Designing a minibinder against a NifU-related protein

The surface our binder covers is a helical stretch near the N-terminus of the target, together with neighbouring patches from further along the chain. It offers a mix of nonpolar side chains, exposed backbone and charged groups. The target is a NifU-related protein involved in Fe-S cluster formation, from an unclassified member of the Rhodobacterales.

Here is the target sequence: MSDNSEMIDLYSKRILEFAGNIPFTTPLEIYSGTASRRSPMCGSNLQVWINVNEGKITDFSHDVKTCALGQASSSIIAEKIIGLGIDQVKLGRDQLYNMLTKNGPIPQKPFENLEVLIPAITYKNRHASIMLSFEAIIDAFSNIKNI

And here is the starting minibinder, 94 residues long: DDDFDFEDFFEELEEEYEEKFGGDSTFFKNFFKELAERFSDDPDELLDYFLDNGASFLLGFVGDDPDSEEFEELSFFFIDQFLKLFKLIKAKNQ

Modelled complex:
Amino acid sequence: MSDNSEMIDLYSKRILEFAGNIPFTTPLEIYSGTASRRSPMCGSNLQVWINVNEGKITDFSHDVKTCALGQASSSIIAEKIIGLGIDQVKLGRDQLYNMLTKNGPIPQKPFENLEVLIPAITYKNRHASIMLSFEAIIDAFSNIKNI
Amino acid sequence: DDDFDFEDFFEELEEEYEEKFGGDSTFFKNFFKELAERFSDDPDELLDYFLDNGASFLLGFVGDDPDSEEFEELSFFFIDQFLKLFKLIKAKNQ
């Protein structure tokens, strides 16, 4: 009897569907801000582009080169990112971090689908990849020139 | 049939496997070759087949009692390679 079968069960149908159906993968030609994040521990990297009007994201794209868990995270965030401002993004980031590292509750709407990543809590070497999307979006906001 | 994208995938899989784990990637690579041959026209069936059969293949590949750290890394690699193939097959069928 193999205890290692639990590892494969980490990847639910929902996780693989999110990771395999990432929206917004065509880079924006015109954008307000952009940022890249790299996780040296797991070799993941991610770039985002955003357009912002009156403090809200109006267009989004990303280039996601992460493990499957990071891809699922990026997909879930991207589905809900249009219309959000920086404070909502930072709240989602903090809630995801607390869920992964401090036994916090699942993130509130609009990011409640990040609950599918609960099985990843014990795989600490993957947490950085899971966090990359929020961190890159926050960086992209800070890179916007005052226009 | 367009197997241009699949050849690059198999070459990268082989290189990545040998870099991370060493040794012969043939048995591992052949699983993904079979998936590509069987499901190149049906990404939904590919996903369902992988969910139903991937765990059994991986456990059969590593044997009864693999080192848990080694198995964890191989499992992540296995899933990552599946996602690459899944995306190629979806793109082919759009």

The binder meets the target with its third and fourth helices. Helix 3 lies along target residues I8, K13, L16 and E17, while helix 4 runs from the target's M7, Y123 and R126, past A68, to G20 and N21. All structures and outcomes here come from computing and comparing predicted complexes, and none is measured. Each variant is made from the best design so far, which we call the baseline, and is judged against it.

We begin with A55R, in helix 3 of the binder, which is predicted to be beneficial. The alanine touches only the target's I8. Arginine keeps that contact, hydrogen bonds to the backbone and side chain of S5, and forms a salt bridge with D9. The gain could come from these polar bonds or simply from a longer side chain covering more surface. A55R joins the baseline.

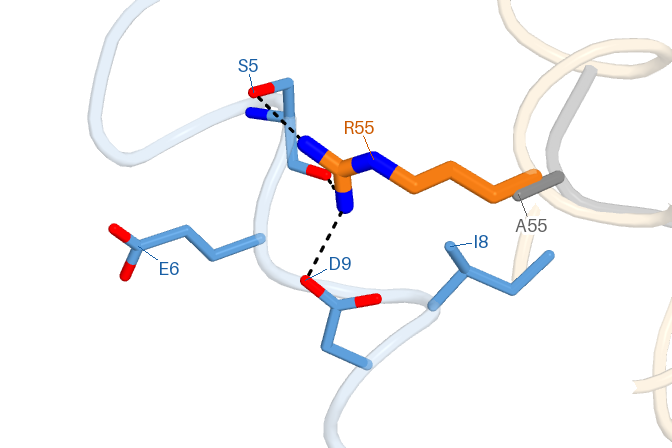
A55R is shown with the old side chain in gray, the new one in orange, and target residues S5, E6, I8 and D9 in blue. Only one of the repeated predictions is pictured each time, with dashes for its possible hydrogen bonds; the text counts only contacts that most of the models share.

With K87D, in helix 4, predicted affinity is lower. The lysine lies against the target's G20 and hydrogen bonds to Q71 and the backbone of A19, whereas aspartate only grazes G20. It is much shorter and cannot donate a hydrogen bond to a backbone carbonyl, which probably accounts for the loss. We keep K87.

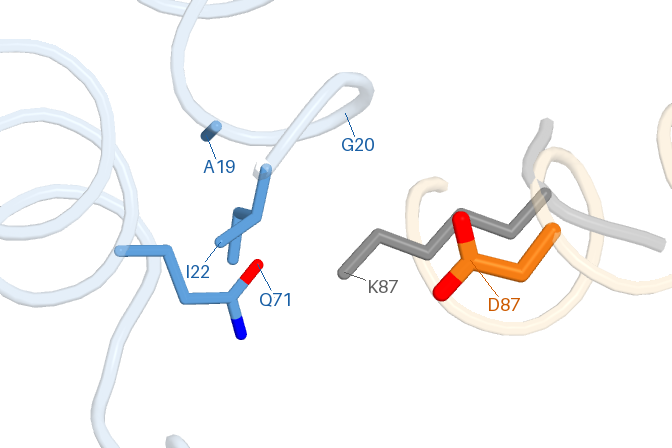
K87D is shown beside target residues A19, G20, I22 and Q71.

Back in helix 3, L51F is predicted to be neutral. In the current baseline the leucine rests against the target's K13 and L16, and phenylalanine rests against S12 and K13. The ring seems to trade one neighbour for another with no net benefit, so the edit is not carried forward.

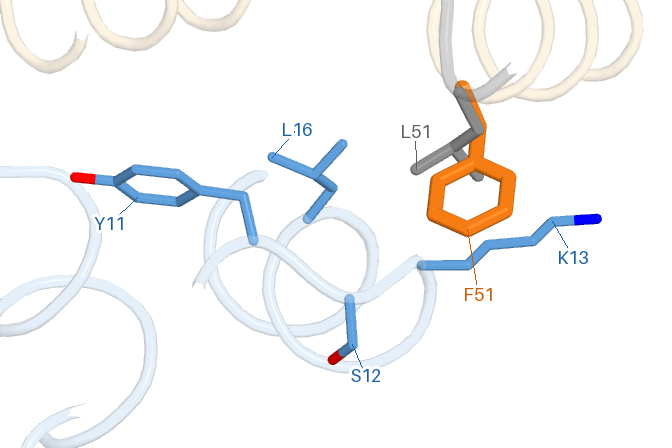
L51F appears with target residues Y11, S12, K13 and L16.

K90Y, toward the end of helix 4, is predicted to be deleterious. Lysine hydrogen bonds to the target's N21 and to the backbone of G20, and tyrosine retains only the bond to N21. Elsewhere, binder L59 picks up target S5 and binder P66 forms a backbone hydrogen bond with target N4, apparently without compensating. A flexible amine may suit this polar edge better than a rigid ring, and K90 stays.

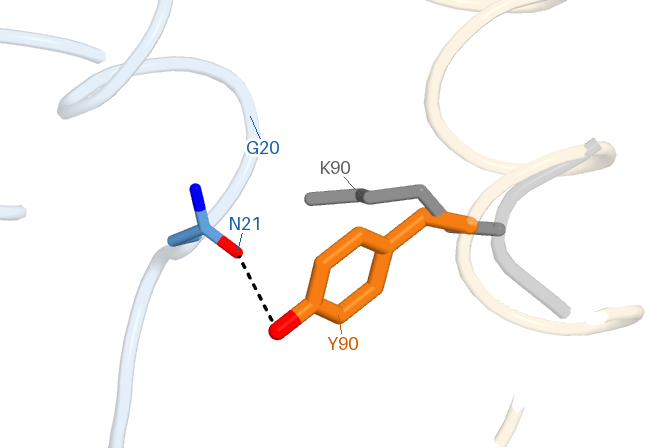
K90Y is drawn next to target residues G20 and N21.

Now take R55Q, which leaves predicted affinity about where it was. Glutamine keeps the contact with target I8 but gives up the hydrogen bonds to S5 and the salt bridge to D9. This suggests that those polar bonds contribute little, and that arginine's advantage over alanine has more to do with reach along the surface around I8. The baseline retains R55.

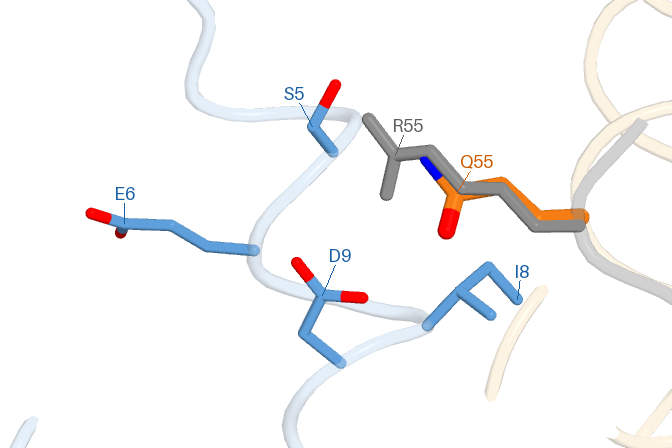
R55Q is seen against target residues S5, E6, I8 and D9.

With L51V, predicted affinity is much higher. Leucine touches the target's K13 and L16, while valine touches only K13, so the contacts alone do not explain the gain. One possibility is that a compact side chain lets helix 3 settle against the target in a way that neither leucine nor phenylalanine allows. The baseline now carries both L51V and A55R.

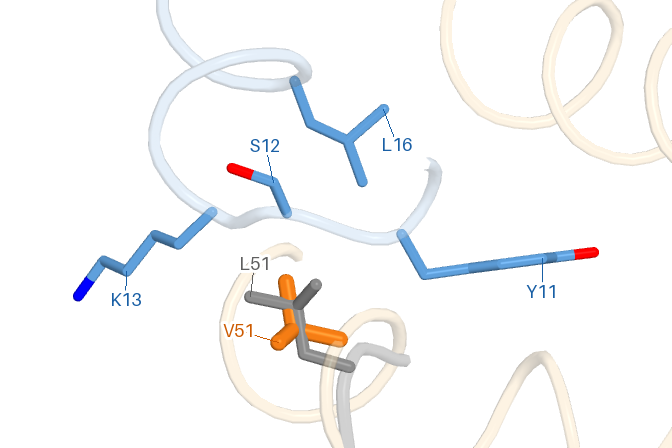
L51V is shown with target residues Y11, S12, K13 and L16.

D67E, in the binder loop leading into helix 4, is predicted to be neutral. Aspartate has no consistent contact with the target, and glutamate, with the same charge and one more methylene, just brushes N4. So faint a contact probably adds little, and we keep D67.

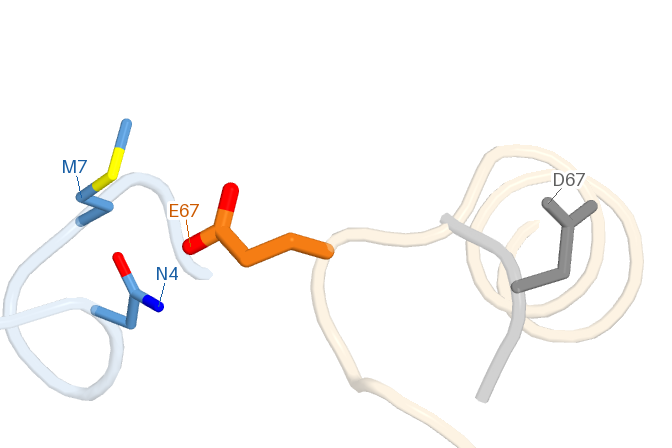
D67E is shown near target residues N4 and M7, with the old binder overlaid on the new pose.

E72K reverses a charge early in helix 4, and predicted affinity is lower. Both side chains lie against the target's Y123, so no lost contact explains this. Electrostatics is a plausible cause, since the target's R126 is nearby and would repel a lysine. The baseline keeps E72.

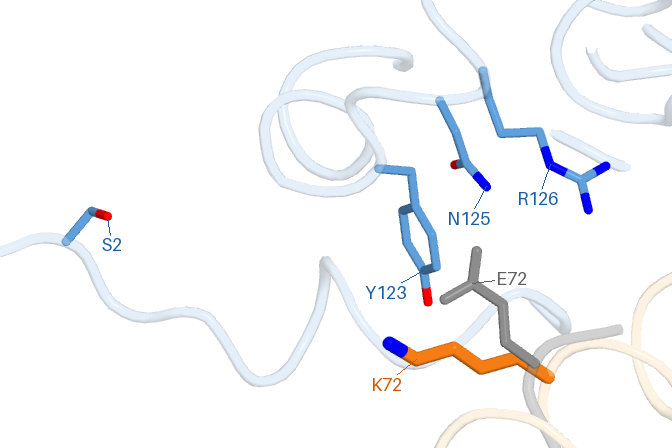
E72K appears among target residues S2, Y123, N125 and R126.

Over in helix 1, F4E makes no appreciable difference to predicted affinity. Neither the phenylalanine nor the glutamate holds a contact with the target, which is probably why such a large chemical change is tolerated. Binder F76 gains a contact with target C67 in this variant, to no evident effect. The edit is set aside.

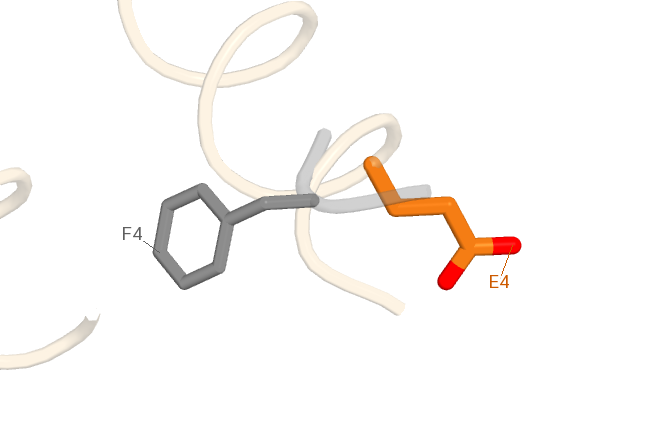
F4E is shown with the old binder overlaid on the new pose and no target residue near enough to draw.

The next variant, F76L in helix 4, is predicted to be deleterious. The ring sits among the target's L10, L69, Y123 and R126, whereas leucine reaches only M7 and R126. Its binder neighbours lose contacts too: E72 leaves Y123, and E73 loses its salt bridge to R126. Binder R55 regains bonds to S5 and D9 that the current baseline lacks, and binder F71 meets I8, but these do not appear to compensate. The large aromatic group likely fills this site in a way leucine cannot, so F76 stays.

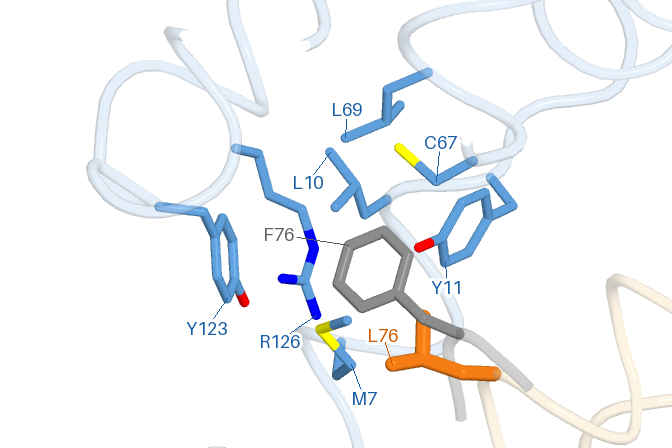
F76L is surrounded by target residues M7, L10, Y11, C67, L69, Y123 and R126.

A turn away on the same helix, E73L is predicted to be neutral. Glutamate forms a salt bridge with the target's R126, and leucine hardly reaches that residue. Salt bridges at a protein surface often yield little, because both partners must give up some contact with water, and that may be the case here. We stay with E73.

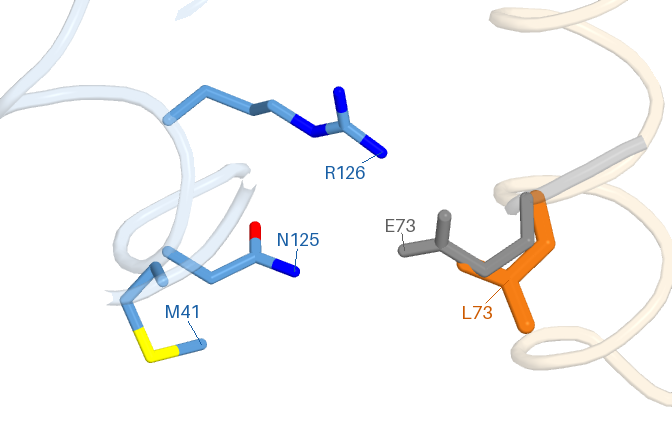
E73L is drawn with target residues M41, N125 and R126.

Returning to the binder loop, S68T leaves predicted affinity essentially unchanged. Serine skims the target's S2, and threonine skims N4 instead. Further along the interface, binder F82 and L83 both come against target L16, without a discernible benefit. The baseline is unaltered.

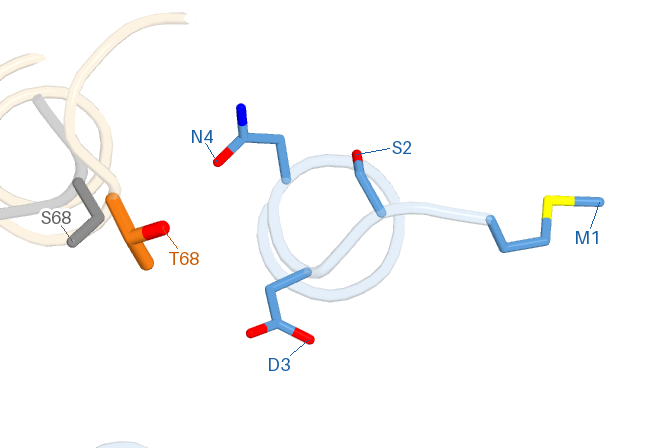
S68T is seen beside target residues M1, S2, D3 and N4.

At the same position, S68I is predicted to be neutral as well. Isoleucine loses even the faint touch on target S2 and finds no lasting partner. With serine, threonine and isoleucine all faring alike, this position seems to contribute little to the interface. We keep S68.

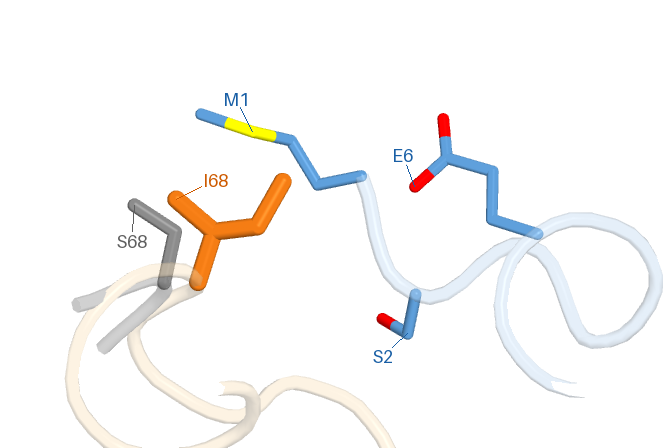
S68I is shown near target residues M1, S2 and E6.

With L47A, in helix 3, predicted affinity is much lower. Leucine spans the target's K13, L16 and E17, and alanine is left with a glancing contact on K13. Lysine and glutamate have hydrocarbon stems, so together with L16 they can offer a nonpolar patch, which a methyl group is probably too small to cover. Binder F82 gains a contact with L16, and binder E73 loses its salt bridge to R126, though E73L suggests that this loss alone matters little. The edit is dropped.

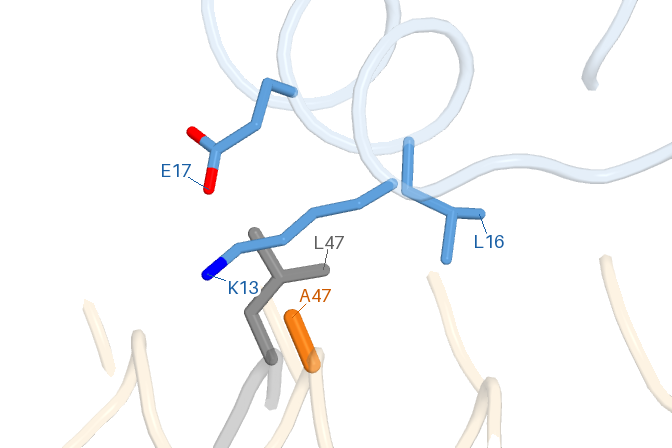
L47A appears opposite target residues K13, L16 and E17.

Two edits in helix 3 now come together, L47M and R55Y, and the pair is predicted to be beneficial. Methionine keeps leucine's contacts with target L16 and E17 while letting go of K13. The baseline's R55 lies against target I8 and Y11, and tyrosine keeps both and adds M7. Binder F76 also gains a contact with M7. Better packing around that residue is a reasonable explanation, but neither edit is tried alone, so neither can take the credit. Both enter the baseline.

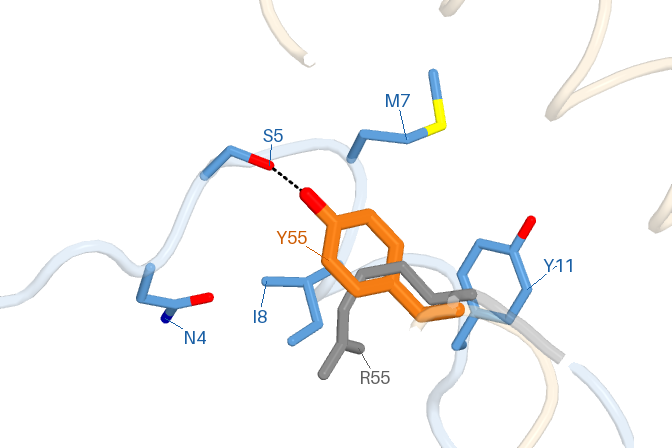
R55Y is shown with target residues N4, S5, M7, I8 and Y11.

E72I, in helix 4, is predicted to be neutral. Isoleucine lies against the target's M7 and Y123, just as glutamate does in this baseline, and binder D80 gains a contact with target C67. Taken with E72K, this suggests that the negative charge is dispensable here, while a positive one is unwelcome. E72 remains.

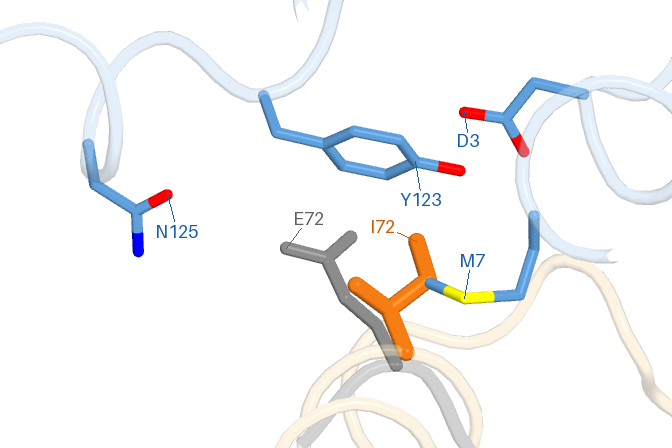
E72I is drawn beside target residues D3, M7, Y123 and N125.

The best design overall therefore differs from the start by L47M, L51V and A55Y. Its predicted affinity is much higher than that of the starting design, and its interface is modelled with confidence.

Here is its sequence: DDDFDFEDFFEELEEEYEEKFGGDSTFFKNFFKELAERFSDDPDELMDYFVDNGYSFLLGFVGDDPDSEEFEELSFFFIDQFLKLFKLIKAKNQ

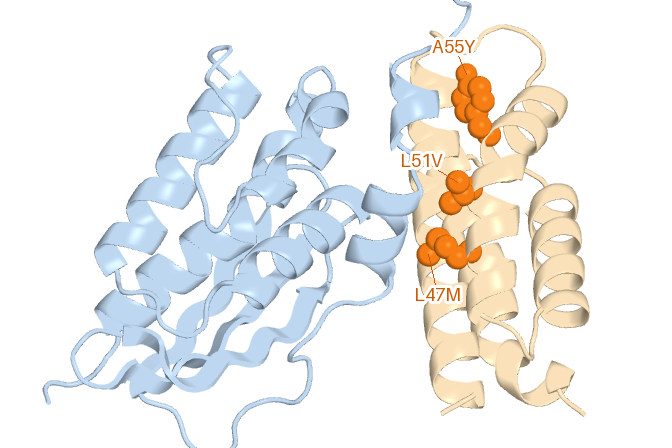
The whole final complex is shown with the target in pale blue, the binder in pale orange, and the side chains that differ from the start as orange spheres.

So what does this target want from a binder? Along helix 3, the predictions favor side chains sized to their sites. Position 47 calls for a long nonpolar group, leucine or methionine, over the target's L16 and E17. Position 51, beside target K13, does best with the compact valine. Position 55 prefers something longer than alanine against target I8: arginine and glutamine serve about equally, and tyrosine does well in combination with M47.

Along helix 4, the predictions favor the aromatic F76 among the target's M7, L10, L69, Y123 and R126, and lysines at 87 and 90 that can donate hydrogen bonds to the target backbone at A19 and G20. They are largely indifferent to the edits tried at binder positions 4, 67, 68 and 73. What they argue against is cutting position 47 back to alanine, trading the ring at 76 for leucine, putting a positive charge at 72, and replacing the lysines with a short acid at 87 or a rigid ring at 90.